Engineer: A leucine sits out on a helix at this site, flanked by charged residues. The target is a bacterial phage gp6-like head-tail connector protein, possibly a single domain of it, and the binder is a nanobody.

Target: MDEKVYFRLSYETMTADTEDFINGCLERAGRADCNDPDAEIAWARSAIELWYHLAMAGRAPEDVADRDHLRLTGMLLRAPTAEQRSWQQ

Starting nanobody: QVQLVESGGGLAQAGGSLRLSCAASGRTSGIYINAWFRQPPGKEREFVAAGLSDGSGSYYADSVKGRFTISRDNAKNTVYLQMNSLKPEDTAVYYCAALLRDGSSRSFFRWYWGQGTQVTVSS

Folding the sequences together gives this model.
């Protein structure tokens, strides 16, 4: 008998939950009282990379996953970051 | 390592058009996403457009949707920003950027930036 733990998670649910995580990071990074906005952006970026890895491991269609990858990345590109702020100096 | 050089900036009239080019050199095979940013006078740099390097998808800031188009010529390793229906508020230094896969890891990406080209739109 196979002792592996199996669970069910649709691509759509995994992607929506990842987006919710990213939105939380961006909301906290945008608050004036945020202690470390750059850490929040780094966590959001890492979440996108992990999500893409899992999407490919789960054999999501590449065209669908790549378009969602661009969209999620676009959310970060629109947010101010220390990295983006340093480019302005 | 990738180097990006913008060109095609200049002076345009309101309602006019310009096409910006971004020529990539170096290890261009790793480019995954191409993007354009701009910095208006006295303002912070802002996102304009991004696209997958294979041309299969694009994403735009709301202020430029329907007027600007990102595209790529793979034979020339060049990304374009076609800017139509230009407005004075499009006046900015425009920067191209590329997101590259780290060659030693499929899970890591790094941004590279050009030095910018000036676009001025007069009323």
């Amino acid at each position: 008998m196979d002792e592996k733990v199996y669970f069910r998670l649709s691509y759509e649910t995994m992607t929506a939950d990842t987006e919710d995580f990213i939105n939380g990071c961006l909301e906290r990074a945008g608050r004036a009282d945020c202690n470390d906005p750059d850490a929040e952006i780094a966590w959001a970026r890492s979440a996108i990379e992990l999500w893409y890895h899992l999407a490919m491991a789960g054999r999501a269609p590449e065209d669908v996953a790549d378009r969602d990858h661009l969209r999620l990345t676009g959310m970060l590109l629109r947010a101010p970051t220390a990295e983006q702020r340093s480019w302005q100096q | 390592q990738v180097q990006l050089v913008e060109s095609g900036g200049g002076l345009a009239q309101a309602g006019g058009s310009l096409r910006l080019s971004c020529a990539a050199s170096g290890r261009t095979s790793g480019i995954y996403i191409n993007a354009w940013f701009r910095q208006p006078p006295g303002k912070e740099r802002e996102f304009v457009a991004a696209g997958l390097s294979d041309g299969s998808g694009s994403y735009y800031a709301d202020s430029v949707k329907g007027r600007f188009t990102i595209s790529r010529d793979n034979a020339k390793n060049t990304v374009y920003l076609q800017m139509n229906s230009l407005k004075p508020e499009d006046t900015a230094v425009y920067y191209c950027a590329a997101l590259l896969r780290d060659g030693s890891s499929r899970s890591f990406f790094r941004w590279y930036w050009g030095q910018g080209t000036q676009v001025t739109v007069s009323s």

Analyst: That is target Leu70, contacted by binder Ile33 in CDR1 and by Leu52 and Tyr59 in CDR2. Numbering runs sequentially along each chain, with no antibody scheme. Every structure and binding outcome here is computed, not measured.

Engineer: Is Tyr32→Ser + Ile33→Leu bad news for binding?

Analyst: Yes, predicted binding suffers, so the starting design stays. Binder Tyr32 hydrogen-bonds to target Asp66 and His69, while Ile33 covers target Leu70 and Thr73. The candidate has no reliable pose, and either mutation could be responsible.

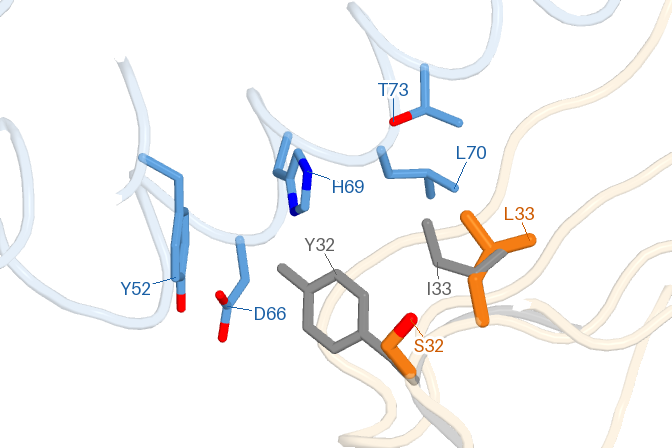
Tyr32→Ser + Ile33→Leu, with old side chains gray, new ones orange, and target residues including Asp66, His69 and Leu70 blue. Throughout, dashed lines are the polar contacts of just the one model drawn; the description keeps to bonds found in a majority of the models.

Engineer: Is Gly30→Ser a gain-of-affinity mutation?

Analyst: No, predicted affinity is about the same, and it isn't kept. Neither residue holds a steady target contact. Elsewhere, binder Trp111 gains target Thr73, while binder Tyr32 loses its hydrogen bond to target His69.

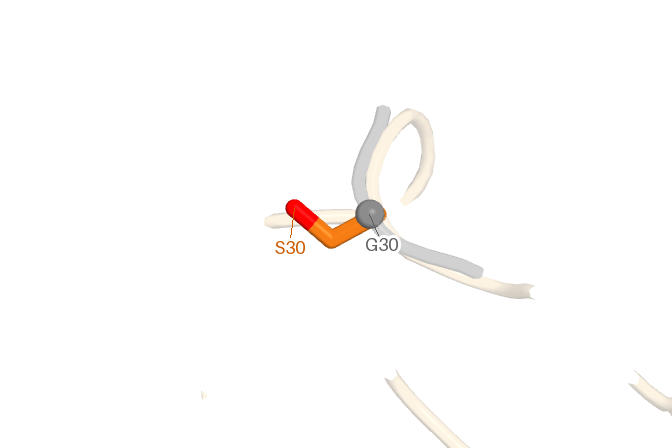
Gly30→Ser, with no target residue near enough to draw.

Engineer: Suppose someone swaps in Tyr32→Phe + Ile33→Met + Phe109→Glu. An upgrade?

Analyst: Yes, a predicted upgrade, and now the best design so far. Phe32 rests against target Asp66 and His69 without tyrosine's hydrogen bonds. Met33 reaches target His69 as well as Leu70 and Thr73. In CDR3, Glu109 gives up target Glu49 and His69, but binder Arg101 gains a salt bridge to target Asp66, and binder Arg106 meets target Met56 and Ala57. That loop may be settling more favorably.

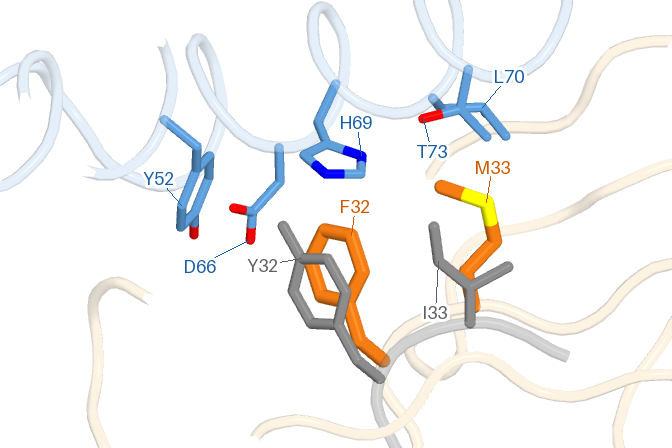
Tyr32→Phe + Ile33→Met beside target Asp66, His69, Leu70 and Thr73.

Engineer: Does Phe32→Thr + Ser56→Met hurt binding?

Analyst: Yes, predicted binding suffers badly. Threonine removes the ring lying against target Asp66 and His69, and methionine enlarges a CDR2 residue that only grazes target Arg67. With no dependable pose, the cause stays open.

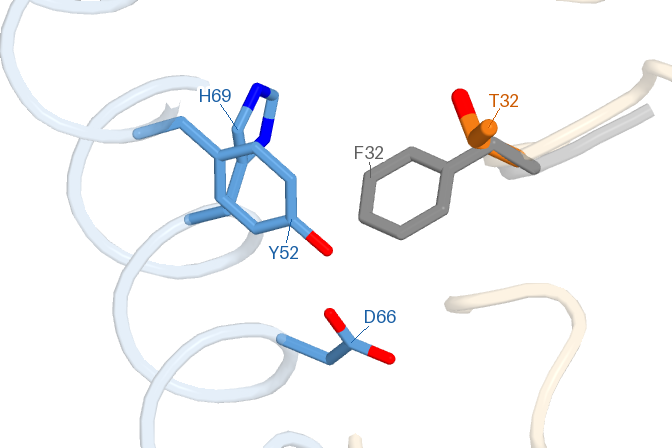
Phe32→Thr near target Tyr52, Asp66 and His69.

Engineer: Does Ala35→Trp + Ala50→Ile + Arg106→Gln gain affinity?

Analyst: No, computed affinity falls steeply. Both alanines sit just within reach of target Leu77, so larger residues may not fit. Arg106 lies along target His53, Met56 and Ala57, which glutamine might cover less well. The candidate lacks a trustworthy pose to settle this.

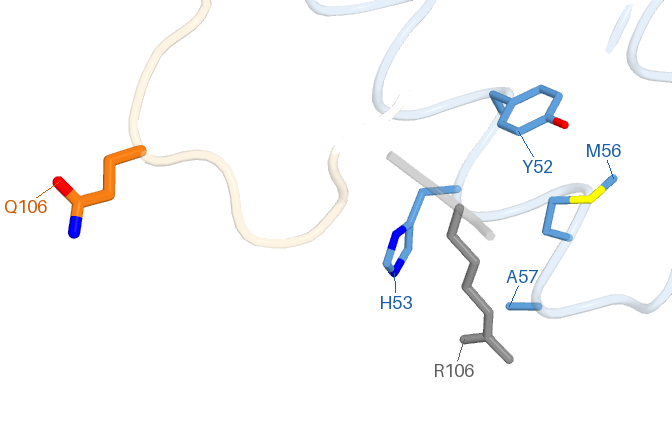
Arg106→Gln near target His53, Met56 and Ala57.

Engineer: Would Phe32→His + Gly57→Ala + Phe108→Gln be an upgrade?

Analyst: No, a predicted downgrade. His32 hydrogen-bonds to target His69, and the new alanine brushes target Arg67 and Leu70. But Gln108 loses the ring's contacts with target Glu49, Tyr52 and His69, and binder Arg101 loses its salt bridge. A loosened CDR3 may outweigh the gains.

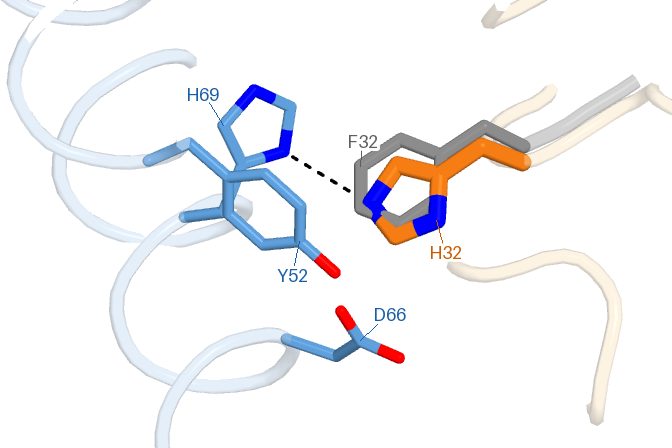
Phe32→His beside target Tyr52, Asp66 and His69.

Engineer: Is Glu109→Phe bad news?

Analyst: Yes, predicted binding is far weaker, with no reliable pose. This reversal isolates position 109 and favors glutamate in this background. Direct contacts don't explain it, since Glu109 has no steady partner on the target.

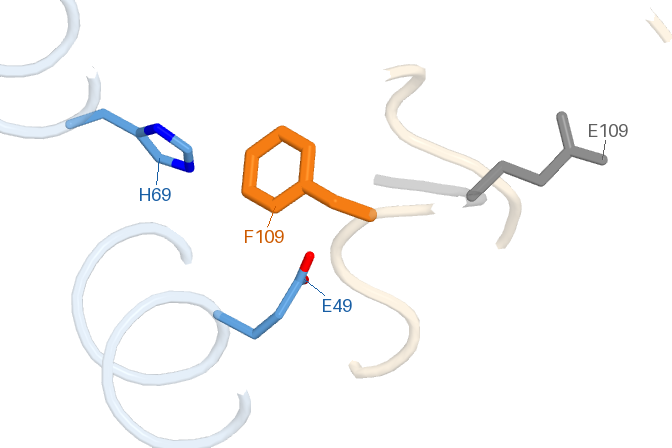
Glu109→Phe near target Glu49 and His69.

Engineer: Does Tyr59→Ile raise affinity?

Analyst: Yes, predicted affinity improves, making this the best design so far. Tyr59 touches target Leu70, Gly74 and Arg78, hydrogen-bonding to the arginine. Ile59 keeps only the leucine contact. A compact, branched hydrocarbon may suit that nonpolar spot better than a long ring with a polar tip.

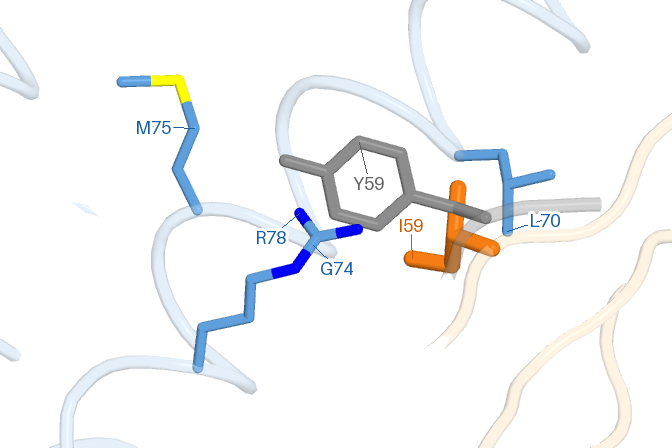
Tyr59→Ile beside target Leu70, Gly74 and Arg78.

Engineer: Suppose Ser58→Asp + Phe108→Met + Trp111→His goes in. Is that an upgrade?

Analyst: No, a large predicted downgrade, and the pose shifts. Position 108 lets go of target Tyr52 and His69, and position 111 of target Trp87. Asp58, like serine, only skims target Leu70, so losing the large CDR3 rings seems the likelier cause.

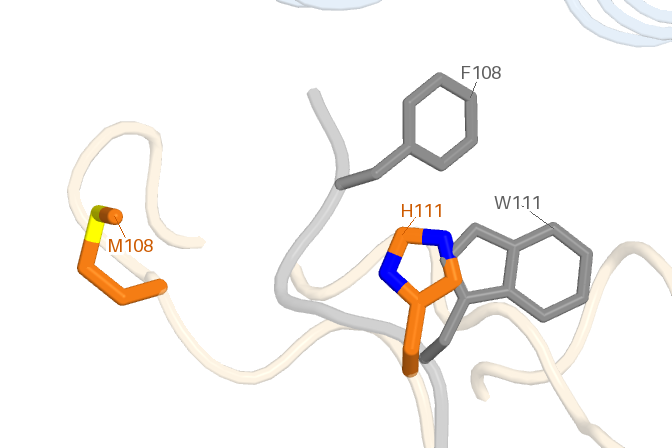
Phe108→Met + Trp111→His, with no target residue near enough to draw.

Engineer: Does binding suffer with Met33→Ile + Gly57→Ala?

Analyst: No, predicted binding rises, and this becomes the best design so far. Ile33 covers target Leu70 and Thr73 just as methionine does. Binder Ala57 rests on target Arg67, where glycine merely grazes target Leu70. The added methyl or the less flexible isoleucine could be helping.

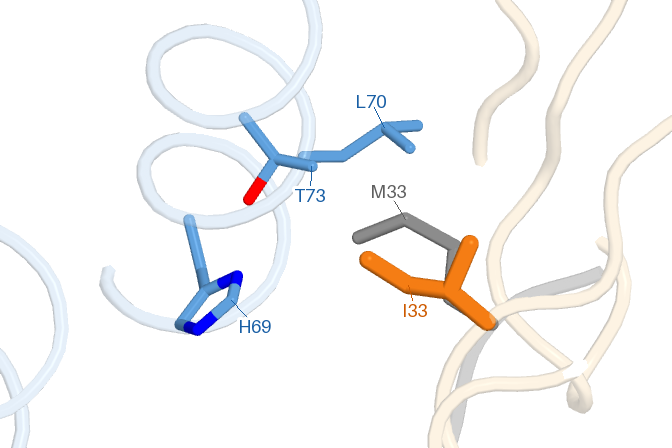
Met33→Ile beside target His69, Leu70 and Thr73.

Engineer: Is Leu52→Phe a gain-of-affinity mutation?

Analyst: No, modelled affinity drops sharply. Binder Leu52 nestles among target Asp66, Arg67 and Leu70. A broad, flat ring may not fit there, though the candidate gives no dependable pose to show it.

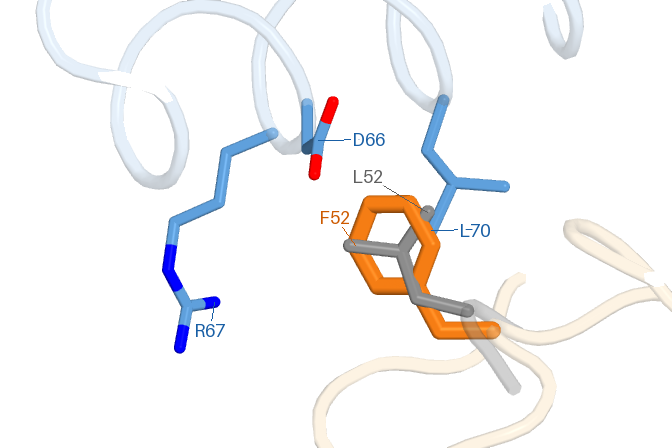
Leu52→Phe near target Asp66, Arg67 and Leu70.

Engineer: Would swapping in Phe32→His + Ile59→Tyr be an upgrade?

Analyst: No, a large computed downgrade. His32 hydrogen-bonds to target His69, where phenylalanine simply rests against it. Ile59 now touches target Leu70 and Arg78, whereas tyrosine hydrogen-bonds to that arginine and leaves the leucine. The new bonds may not repay the lost nonpolar contact.

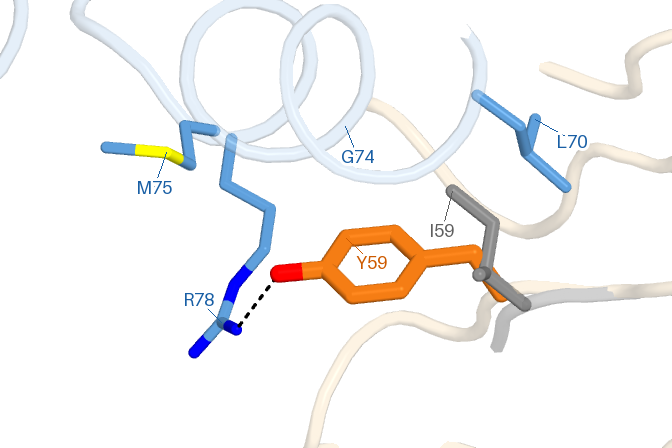
Ile59→Tyr beside target Leu70, Gly74 and Arg78.

Engineer: Is Ile59→Arg bad news for binding?

Analyst: Yes, predicted binding suffers heavily. Arg59 still reaches target Leu70, but loses target Arg78 and lies against target Arg71. Repulsion between the positive charges is a plausible cause.

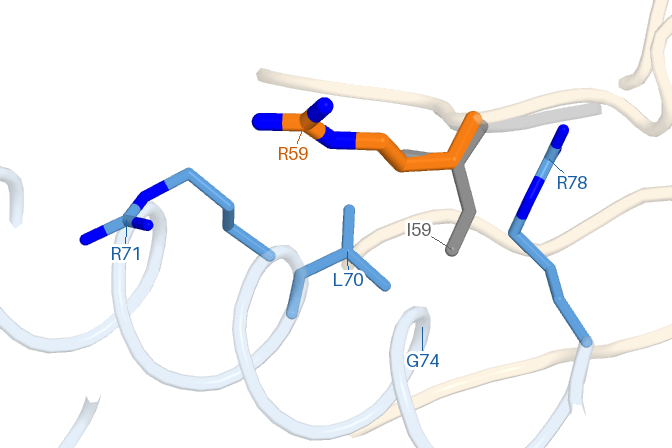
Ile59→Arg beside target Leu70, Arg71 and Arg78.

Engineer: Does Ala57→Asn gain affinity?

Analyst: No, expected affinity is essentially unchanged, so alanine stays. Both residues contact target Arg67, although binder Leu52 loses its own contact with it. The position seems to tolerate a modest polar side chain.

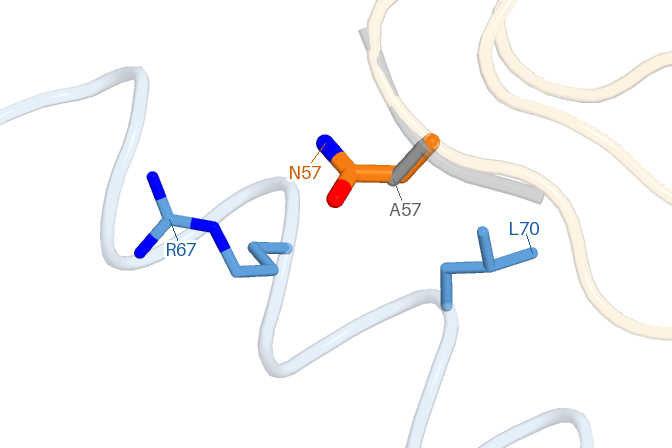
Ala57→Asn beside target Arg67 and Leu70.

Engineer: Suppose the candidate is Leu52→Pro + Ser105→Tyr + Phe108→Leu. An upgrade?

Analyst: No, a steep predicted downgrade. Tyr105 spreads over target His53, Met56 and Ala57, where serine makes little contact. But Pro52 keeps only target Leu70, Leu108 scarcely reaches target Glu49, and binder Arg101 loses salt bridges to target Glu62 and Asp66. Those losses probably dominate.

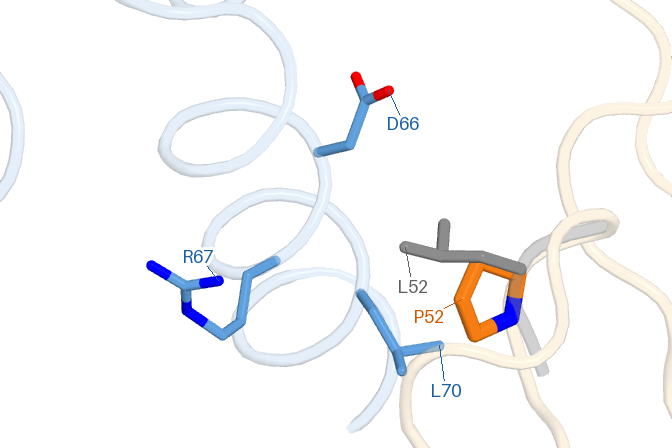
Leu52→Pro beside target Asp66, Arg67 and Leu70.

Engineer: Does Leu52→Ser hurt binding?

Analyst: Yes, predicted binding is much weaker. Serine loses target Asp66 and Arg67 and only brushes Leu70. It is probably too short and polar to fill leucine's space, since even charged residues offer carbon stems for nonpolar contact.

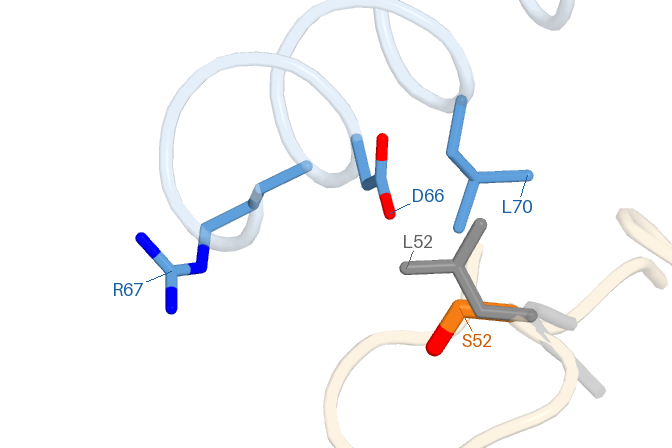
Leu52→Ser beside target Asp66, Arg67 and Leu70.

Engineer: Does Ile59→Tyr + Ser107→Thr + Phe108→Thr increase affinity?

Analyst: No, it greatly reduces predicted affinity. Thr107 makes firmer contact with target His53, but Tyr59 again leaves target Leu70. Thr108 holds none of phenylalanine's contacts, and binder Arg106 comes off its patch. Both CDR2 and CDR3 may be weakened.

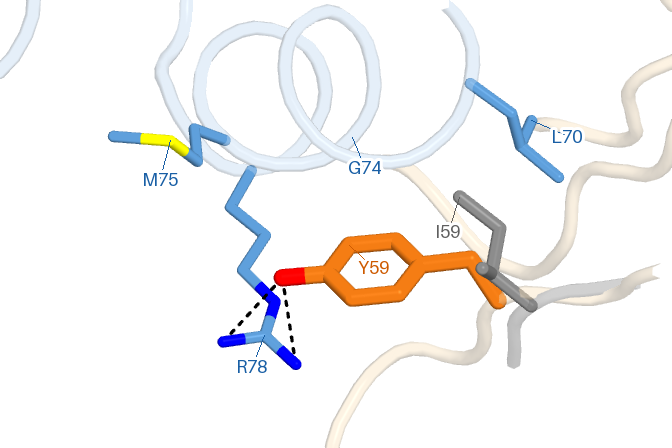
Ile59→Tyr with target Leu70, Gly74, Met75 and Arg78.

Engineer: Would Phe32→Leu + Leu52→Val + Ser58→Asp be an upgrade?

Analyst: No, a large modelled downgrade. Positions 32 and 58 keep their partners, but the shorter Val52 misses target Arg67, and binder Arg101 loses its salt bridge to target Glu62. These changes only partly explain so large a drop.

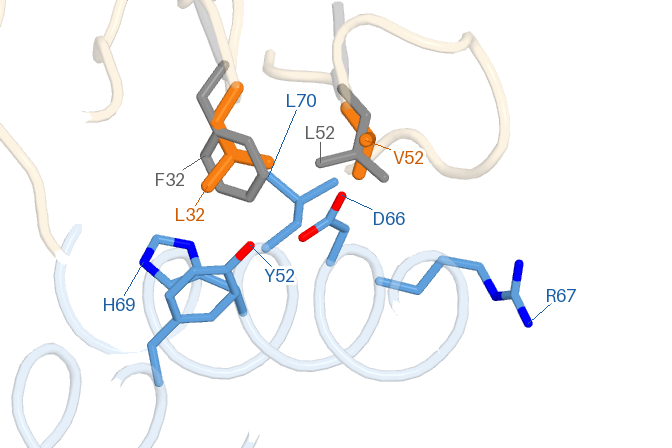
Leu52→Val + Phe32→Leu beside target Asp66, Arg67, His69 and Leu70.

Engineer: Is Ser58→Pro + Arg106→Gly bad news?

Analyst: Yes, predicted binding suffers. Pro58 loses a faint contact with target Leu70. Gly106 only skims target His53 and gives up Met56 and Ala57, while binder Phe108 leaves target Tyr52 and His69. Arginine's long side chain may help hold CDR3 in place.

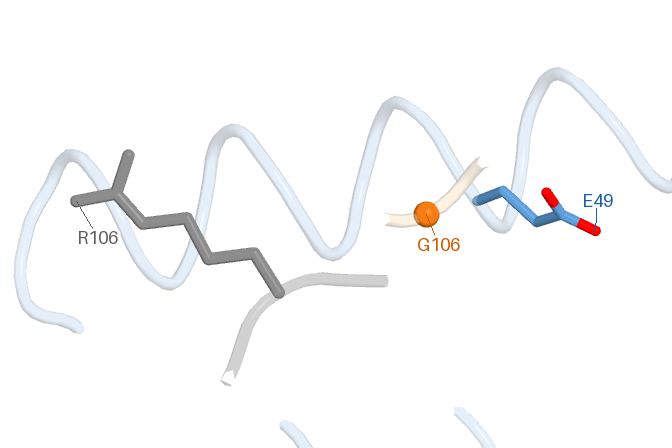
Arg106→Gly with target Glu49.

Engineer: Which design comes out best overall?

Analyst: The one carrying Tyr32→Phe + Gly57→Ala + Tyr59→Ile + Phe109→Glu, with position 33 back at isoleucine. Its predicted binding is far better than the start's, and its interface is modelled with confidence.

Final nanobody: QVQLVESGGGLAQAGGSLRLSCAASGRTSGIFINAWFRQPPGKEREFVAAGLSDGSASIYADSVKGRFTISRDNAKNTVYLQMNSLKPEDTAVYYCAALLRDGSSRSFERWYWGQGTQVTVSS

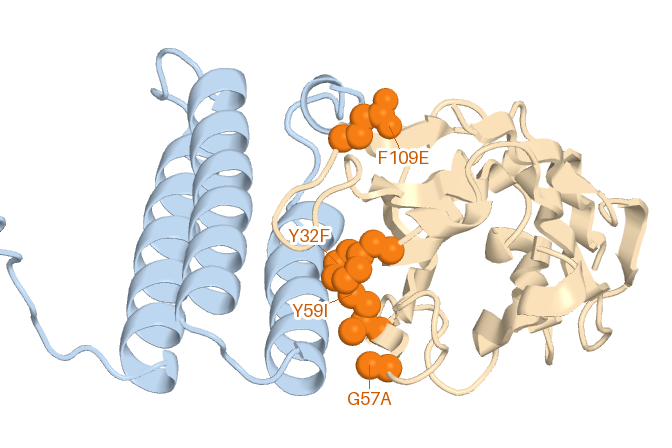
The final complex, with the target pale blue, the binder pale orange and side chains that differ from the start as orange spheres.

Engineer: So what does this target want from a binder?

Analyst: The predictions favor branched nonpolar side chains around target Leu70, supplied by binder Ile33, Leu52 and Ile59. Single mutations support the latter two. Nearby, binder Phe32 covers target Asp66 and His69, and alanine or asparagine at binder position 57 meets target Arg67. Binder Phe37, Phe47 and Trp111 gather around target Leu77.

In CDR3, they favor Arg101 pairing with target Glu62 and Asp66, Arg106 lying along target His53, Met56 and Ala57, and Phe108 against target Glu49, Tyr52 and His69, though no candidate isolates these three. Binder Glu109 is preferred to phenylalanine despite having no steady contact.

On the binder, they argue against a ring or a small residue at 52, tyrosine or arginine at 59 and, more tentatively, replacing phenylalanine at 32 or 108 or adding bulk at 35 and 50. They give no support to trading the nonpolar fit around target Leu70 for an extra hydrogen bond.